Student: The target is an AMP-binding enzyme C-terminal domain-containing protein from Bdelloidea.

Target sequence: MIIRGGVNIYPIEIENVIIEHPSVAEAQIFSIPDERYGEEVCAWIKLKPNAPKCEPNDITQFLTDKIAFFKIPKHIRIVDKFIMTPTGKVQKFKLSEAMVHELKERGDSKK

Starting antibody Fv, with heavy (H:) and light (L:) chains each numbered sequentially: VH: QVQLVQSGAEVKKPGASVKVSCKAFGYTFTSYSIHWVRQAPGQGLEWVGWIYPKYAYKNYAQKFQGRVTMTRDTSISTAYMELSRLRSDDTAVYYCARLDNYIRALDIWGQGTMVTVSS VL: DIQMTQSPSSVSASVGDRVTIACRASESILLTLNWYQQRPGKAPQLLIYAADRLQSGVPSRFSGSGSGTDFTLTINSLQPEDFATYYCQQIFNRPLTFGGGTKLEIK

A model of the two together, with the target as the first chain:
């Protein structure tokens, strides 16, 4: 569960919509710390093998007619793999740490 | 330099159709959705619908469902809104506007197109 | 649909005054509130997004505040070019809806 500006956002709800996109194999919704909202919504997306090119903005626009605007992830990344346990479970807190590191390296301060 | 330029004013009779164009300059047209907003004379702003040019994803306000069609031609960076079965209360200025999804706001507006529907 | 109510519908003020315009949503929209300025005969222009973030190029005399259902736009030290109609707009959910506008006139 993600709490953004005092509102509960459930990753599974957003994940279930994103996987309806024809190019998407798997989606992981998680949060990072945010000065204004407490938490901000992020998405890491794995594409299907041989999928057409799909940019993060394409996922944003796909969601625009399917979920409320306030639930749309602010940060979206297309990835080859997720960080997993030896048993194959995704470690969302590790995705969060990686996303924070990536945003810091880009110098992205857009809030 | 970033701007949206709309087609000229139109005068139509009730029952006709009108097609308004909105040409984008100075940015990647396919990366931003285009929203259409109208304003009747002396009135406020009313959202009509939107289109995402890359894949032609679109959604219309329920009030216009069945009468409005939003299209685009990506080769000339132009969006279109067509409104059919015009009524006198469709008389308005029709604006196109770009949505910046990072800030969640209509950050660039066209100059507007006056559509007058009169018998 | 989310109704946006602005008050007052018009206000008269003098250059140098501080003006406050209210906007109320019919249900919580969190911080998903934008403000637009429309000069007579012109298209609207974005002033403020996400309730309190100034758009690039907007003078610092403009500020926004509020969250949930109650929002305000404040203009400190009113200038001649600020005489216009101001609209709030929610982007919490579809359809996008605007307030009825507040016309700011010179006294």
């Amino acid at each position: 569960m993600i709490i953004r500006g005092g509102v509960n956002i459930y990753p599974i709800e957003i994940e279930n919509v994103i996987i309806e996109h024809p190019s998407v194999a798997e989606a992981q919704i998680f949060s990072i710390p945010d000065e204004r909202y407490g938490e901000e919504v992020c998405a890491w997306i794995k594409l299907k093998p041989n999928a057409p090119k799909c940019e993060p903005n394409d996922i944003t626009q796909f969601l625009t007619d399917k979920i409320a605007f306030f639930k749309i992830p602010k940060h979206i990344r297309i990835v080859d793999k997720f960080i997993m346990t030896p048993t194959g479970k995704v470690q969302k807190f590790k995705l969060s740490e990686a996303m924070v590191h990536e945003l810091k390296e880009r110098g992205d301060s857009k809030k | 330099q970033v701007q949206l330029v709309q087609s000229g004013a139109e005068v139509k009779k009730p029952g006709a159709s009108v097609k308004v164009s909105c040409k984008a300059f100075g940015y990647t047209f396919t990366s931003y959705s285009i929203h259409w907003v109208r304003q009747a004379p002396g009135q406020g702003l009313e959202w009509v619908g939107w289109i995402y040019p890359k894949y032609a994803y679109k959604n219309y306000a329920q009030k216009f469902q069945g009468r409005v069609t939003m299209t685009r031609d990506t080769s000339i960076s132009t969006a279109y809104m067509e409104l059919s079965r015009l009524r006198s209360d469709d008389t308005a200025v029709y604006y196109c506007a770009r949505l910046d999804n990072y800030i969640r706001a209509l950050d660039i507006w066209g100059q507007g197109t006056m559509v007058t529907v009169s018998s | 649909d989310i109704q946006m109510t602005q008050s007052p519908s018009s206000v008269s003020a003098s250059v140098g005054d501080r003006v406050t315009i209210a906007c109320r949503a019919s249900e919580s929209i969190l911080l998903t509130l934008n403000w637009y300025q429309q000069r007579p005969g012109k298209a609207p222009q974005l002033l403020i997004y996400a309730a309190d973030r100034l758009q690039s190029g907007v003078p610092s005399r403009f500020s926004g505040s509020g969250s949930g259902t109650d929002f305000t736009l404040t203009i400190n030290s009113l200038q001649p070019e600020d005489f216009a109609t101001y609209y709030c707009q929610q982007i919490f959910n579809r359809p996008l809806t605007f307030g009825g506008g507040t016309k700011l006139e010179i006294k």

Tutor: All structures and outcomes here are computed predictions, untested by experiment.

Student: What happens with H:p.Ser31Leu, H:p.Trp50Lys and H:p.Tyr52Thr?

Tutor: This variant is a poorer predicted binder, so the starting design remains the current lead. Originally, the H:Ser31 backbone hydrogen-bonds to target Asn57, H:Trp50 rests against target Thr64 and Asp65, and H:Tyr52 hydrogen-bonds to target Asn57 and Asp58 while contacting Gln61. The variant cannot be placed reliably, so the cost of removing two aromatic rings is only an inference.

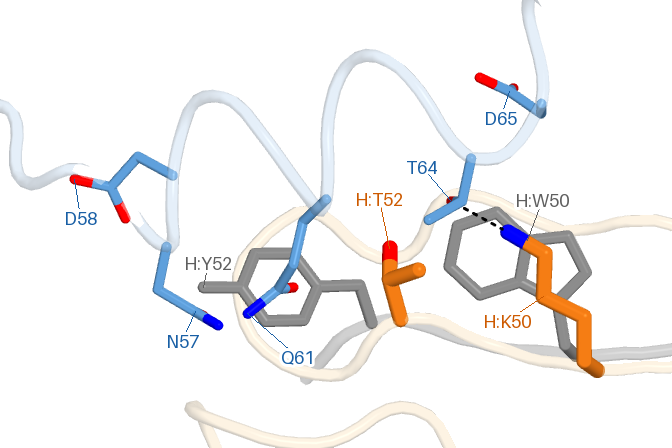
H:p.Tyr52Thr and H:p.Trp50Lys, with old side chains gray and new ones orange, beside target Asn57, Asp58, Gln61, Thr64 and Asp65 in blue. Each close-up shows one of several predicted models, with close polar atoms joined by dashes; the text goes by what most predictions agree on, which may be fewer bonds.

Student: What about H:p.Tyr52Trp with H:p.Tyr102Gly?

Tutor: The pair is expected to reduce affinity and is dropped. No dependable binding geometry emerges. Tryptophan lacks the hydroxyl that H:Tyr52 can offer target Asn57 and Asp58, and glycine removes the ring that H:Tyr102 lays against target Lys74. Either loss could matter.

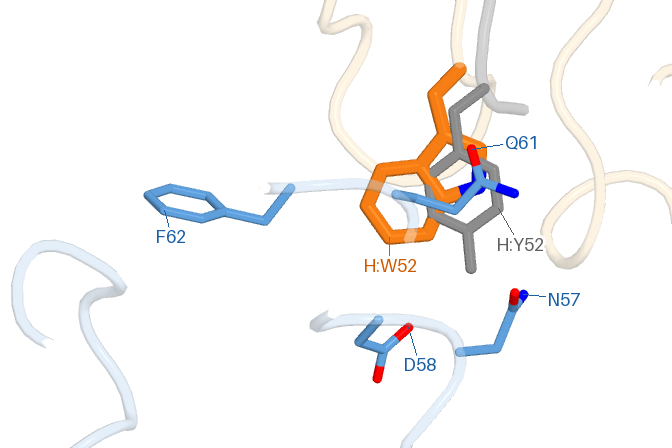
H:p.Tyr52Trp with target Asn57, Asp58, Gln61 and Phe62.

Student: And H:p.Ser31Lys with L:p.Phe92Trp?

Tutor: This variant is predicted to bind more tightly and becomes the current lead. H:Lys31 keeps the backbone hydrogen bond to target Asn57 and adds a salt bridge to Glu55. L:Trp92 retains the packing against target Phe70 and the backbone bond to Phe69, adding contact with Val7 and a backbone bond to Phe70. Both the complementary charge and the broader ring plausibly help.

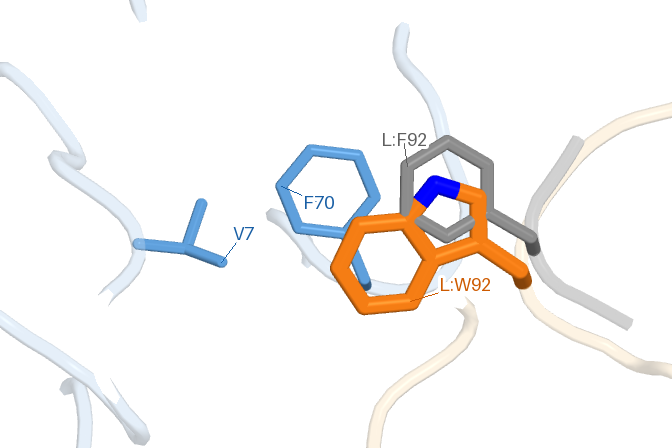
L:p.Phe92Trp beside target Val7 and Phe70.

Student: How do H:p.Asn101Asp, H:p.Arg104Tyr and L:p.Leu31Val fare?

Tutor: They are predicted to be severely damaging, and none is kept. In the current lead, H:Asn101 touches target Thr60, H:Arg104 contacts target Ile72 and hydrogen-bonds to its backbone, and L:Leu31 lies against target Arg36 and Tyr37. A more negative heavy-chain loop or a shorter light-chain side chain might disrupt these, but the variant's placement is too uncertain to tell.

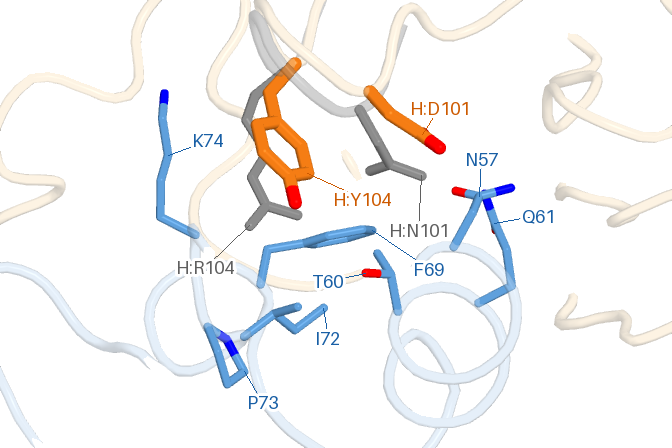
H:p.Arg104Tyr and H:p.Asn101Asp overlaid on the earlier design's pose, near target Thr60, Gln61, Phe69 and Ile72.

Student: What comes of H:p.Ser33Leu, H:p.Tyr55Leu and L:p.Ile91Glu?

Tutor: Together they are computed to be favorable, and all enter the current lead. H:Leu33 packs against target Gln61, which serine only grazes. H:Leu55 still contacts target Asp58 without tyrosine's hydrogen bond, and L:Glu91 meets target Phe69 as isoleucine does. Elsewhere, H:Lys54 gains a salt bridge to target Glu55 and H:Asn59 reaches target Asp65, while L:Arg94 loses hydrogen bonds to the target backbone at Thr64 and Ile67. Fuller packing along the target helix may outweigh the losses.

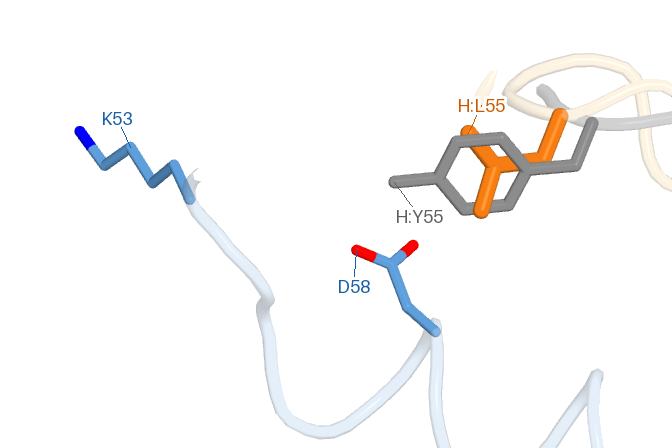
H:p.Tyr55Leu with target Lys53 and Asp58.

Student: What about H:p.Tyr102Lys and L:p.Leu96Met?

Tutor: That variant is predicted to bind more weakly, so the current lead stands. H:Tyr102 contacts target Lys74 and L:Leu96 contacts target Phe69, whereas neither new residue finds a stable partner. H:Asn101 also loses hydrogen bonds to target Asn57 and Gln61. Placing lysine near another lysine may be repulsive, though the replacements are not separated here.

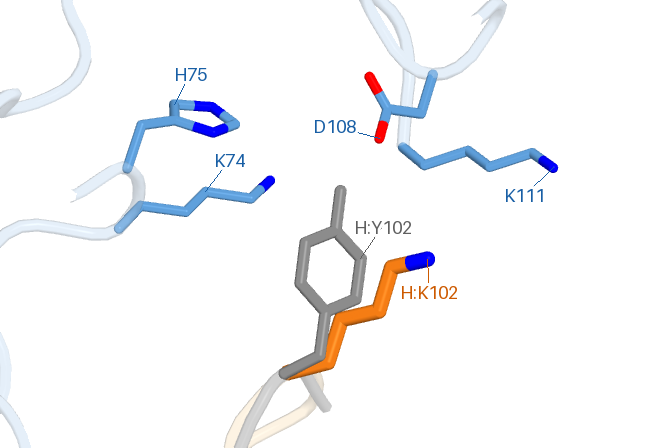
H:p.Tyr102Lys with target Lys74, His75, Asp108 and Lys111.

Student: And H:p.Asn101Pro with L:p.Trp92Phe?

Tutor: The combination is computed to be unfavorable and is set aside. Proline lacks the amide with which H:Asn101 hydrogen-bonds to target Asn57 and Gln61, and only brushes that helix. H:Tyr52 loses its bond to target Asn57 too. L:Phe92 preserves tryptophan's contacts with target Phe69 and Phe70, making proline the likelier cause.

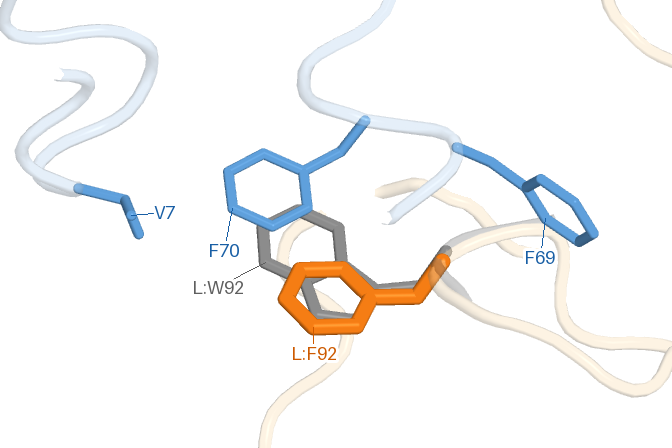
L:p.Trp92Phe beside target Val7, Phe69 and Phe70.

Student: What do H:p.Leu33Ser and H:p.Tyr57His do?

Tutor: They are expected to reduce affinity sharply, and both are discarded. H:Leu33 and H:Tyr57 both lean on target Gln61, with the tyrosine also covering target Phe62. Smaller side chains may leave this helical face poorly covered, although no trustworthy model of the complex shows it.

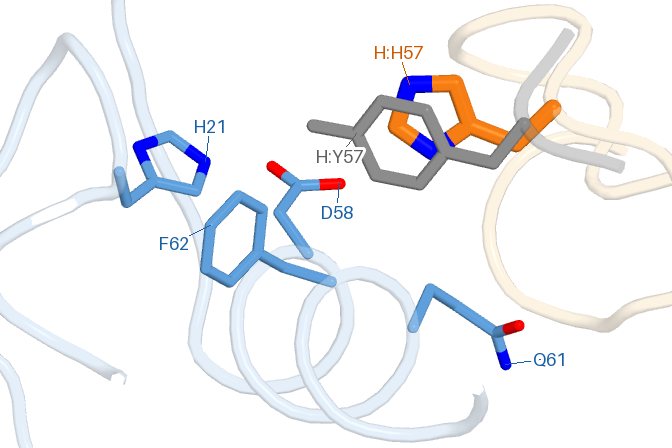
H:p.Tyr57His with target His21, Asp58, Gln61 and Phe62.

Student: How about H:p.Asn59Met, L:p.Thr32Leu and L:p.Trp92Val?

Tutor: This is a much poorer predicted binder, leaving the current lead unchanged. Beforehand, H:Asn59 contacts target Asp65, L:Thr32 skims target Tyr37, and L:Trp92 engages target Phe69 and Phe70. Valine might cover too little and leucine might crowd its neighbors, but without a reliable pose these remain guesses.

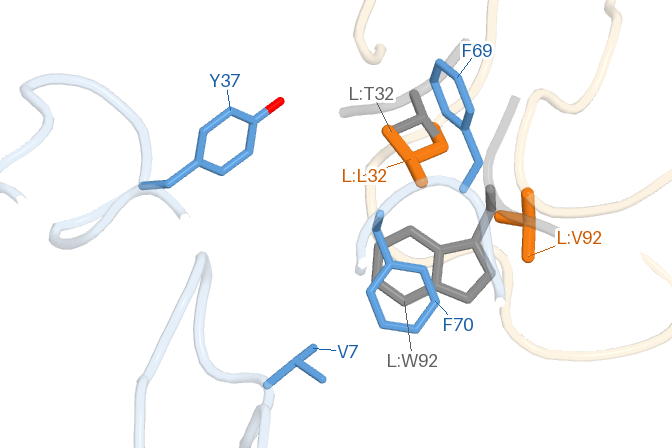
L:p.Trp92Val and L:p.Thr32Leu with target Val7, Tyr37, Phe69 and Phe70.

Student: What happens with L:p.Thr32Ser and L:p.Leu96Met?

Tutor: The pair is expected to enhance affinity greatly, and this variant becomes the current lead. L:Ser32 gives up threonine's faint contact with target Tyr37, and L:Met96 only grazes target Phe69, where leucine packs. Meanwhile H:Arg104 shifts from target Ile72 to Phe69, and L:Glu91 loses contact with that ring. These contacts do not readily explain so large a gain. Since L:Met96 also appears in an unfavorable variant, it cannot simply take the credit.

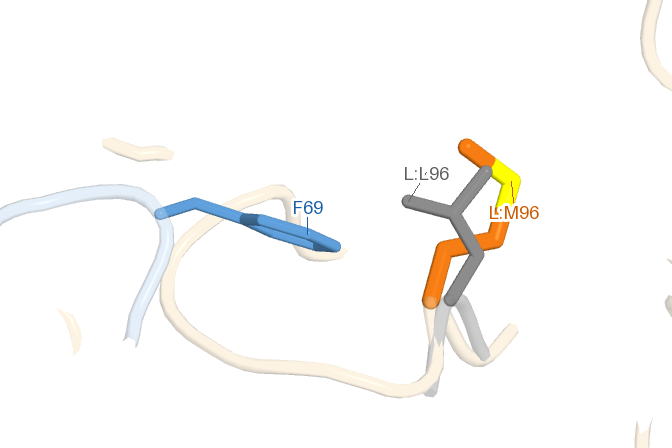
L:p.Leu96Met beside target Phe69.

Student: And H:p.Leu33Ile, H:p.Tyr57Phe and L:p.Arg53His?

Tutor: They are computed to be strongly unfavorable and are not retained. H:Ile33 adds contact with target Thr64, and L:His53 trades a like-charge encounter with target Arg36 for a hydrogen bond. However, H:Phe57 keeps target Phe62 but loses Gln61, H:Tyr52 loses its bond to target Asn57, and both H:Tyr52 and H:Leu55 stop packing against target Asp58. Even conservative replacements can apparently loosen a whole loop.

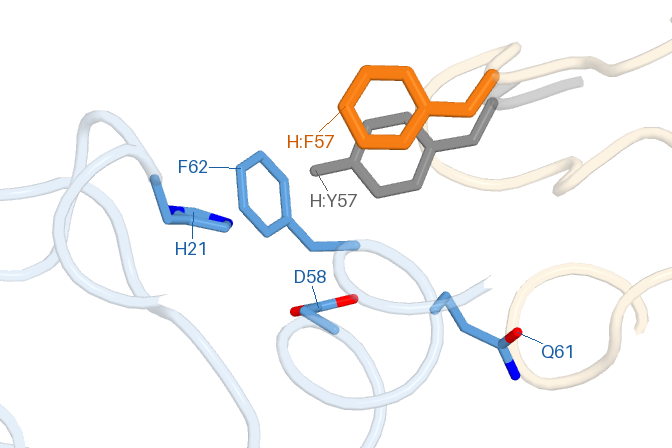
H:p.Tyr57Phe with target His21, Asp58, Gln61 and Phe62.

Student: What about L:p.Trp92Phe with L:p.Asn93Asp?

Tutor: They are predicted to be tolerated, with essentially no change, so the current lead stays. L:Phe92 loses target Val7 but keeps both backbone bonds and the packing against Phe70. L:Asp93 contacts target Ala68 just as asparagine does, and H:Tyr102 picks up target Lys110. Either aromatic ring seems workable here.

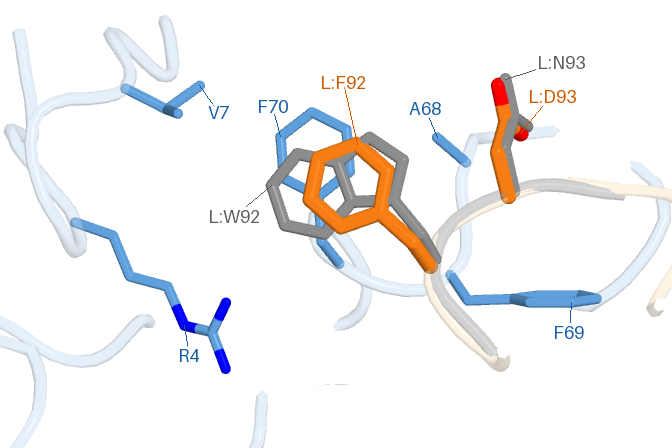
L:p.Trp92Phe and L:p.Asn93Asp with target Arg4, Val7, Ala68, Phe69 and Phe70.

Student: How do H:p.Arg104Leu and L:p.Leu31Met fare?

Tutor: The variant is predicted to bind far more weakly and is dropped. H:Arg104 lies against target Phe69, but leucine makes no lasting contact. L:Met31 keeps target Arg36 while losing Tyr37. Arginine's reach and positive charge may suit the aromatic ring, and branched L:Leu31 may fit its site better than flexible methionine.

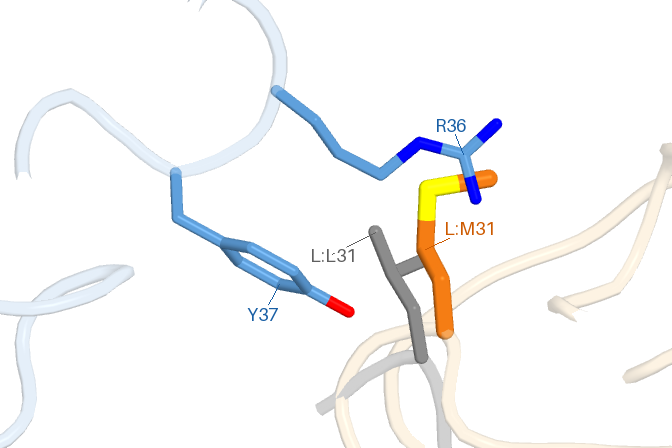
L:p.Leu31Met beside target Arg36 and Tyr37.

Student: What comes of H:p.Tyr102Asp and L:p.Trp92Arg?

Tutor: These are predicted to be highly damaging, so neither carries forward. H:Tyr102 packs against target Lys74 and makes a backbone hydrogen bond with it, whereas aspartate hardly reaches it despite the opposite charge. L:Arg92 still touches target Phe70 but loses the backbone bond to it and the Val7 contact. L:Leu30 also loses target Gly5 and Tyr37. Charge appears a poor substitute for aromatic surface at one or both sites.

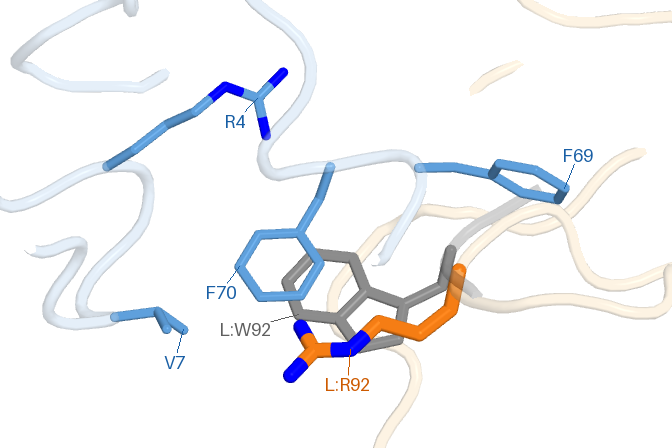
L:p.Trp92Arg with target Arg4, Val7, Phe69 and Phe70.

Student: And L:p.Arg53Lys with L:p.Arg94Pro?

Tutor: The result is a poorer predicted binder, and the current lead holds. L:Lys53 keeps a positive charge near target Arg36 but loses the packing. L:Arg94 hydrogen-bonds to the backbone of target Asp65 and Lys66, which proline cannot do, although it touches target Asp65, Ala68 and Phe69. New bonds from H:Trp50 and H:Asn59 to target Asp65 apparently do not compensate.

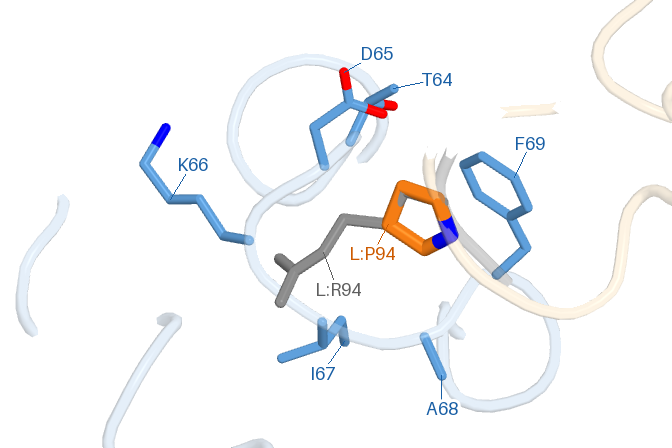
L:p.Arg94Pro alongside target Thr64 through Phe69.

Student: Which design is best overall?

Tutor: The current lead, a far better predicted binder than the start, with a confidently modelled interface. It carries H:p.Ser31Lys, H:p.Ser33Leu, H:p.Tyr55Leu, L:p.Thr32Ser, L:p.Ile91Glu, L:p.Phe92Trp and L:p.Leu96Met.

Its sequence: VH: QVQLVQSGAEVKKPGASVKVSCKAFGYTFTKYLIHWVRQAPGQGLEWVGWIYPKLAYKNYAQKFQGRVTMTRDTSISTAYMELSRLRSDDTAVYYCARLDNYIRALDIWGQGTMVTVSS VL: DIQMTQSPSSVSASVGDRVTIACRASESILLSLNWYQQRPGKAPQLLIYAADRLQSGVPSRFSGSGSGTDFTLTINSLQPEDFATYYCQQEWNRPMTFGGGTKLEIK

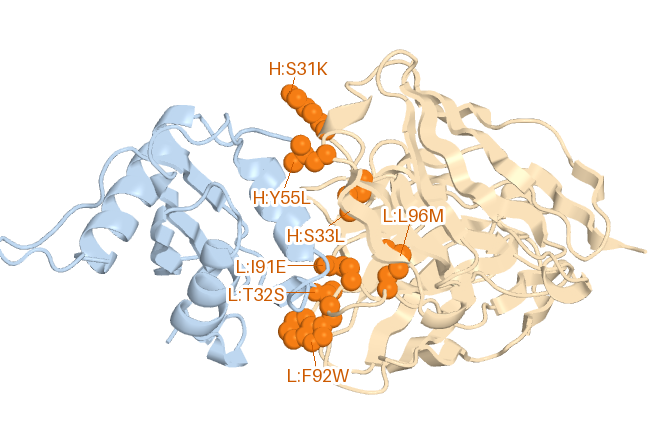
The whole final complex, with the target pale blue, the binder pale orange and side chains that differ from the start as orange spheres.

Student: So what does this target want from a binder?

Tutor: Because the replacements come in groups, preferences at single positions are inferences. Along the target surface from Glu55 to Asp65, the predictions favor packing from H:Leu33, H:Trp50 and H:Tyr57, hydrogen-bonding side chains at H:Tyr52 and H:Asn101, and positive charge such as H:Lys54 near target Glu55 and Asp58.

Around target Phe69 and Phe70, they favor an aromatic residue at L:92 with its backbone bonds intact, plus the long side chains of H:Arg104 and L:Arg94. They also favor H:Tyr102 against target Lys74, L:Leu31 against target Arg36 and Tyr37, and small L:Ser32 paired with L:Met96, although that pair scarcely touches the target.

They disfavor combinations that swap the aromatics at H:50, H:52, H:102 or L:92 for small or charged residues, replace hydrogen-bond donors with proline, or gain a local contact while loosening the heavy chain's hold on the target helix.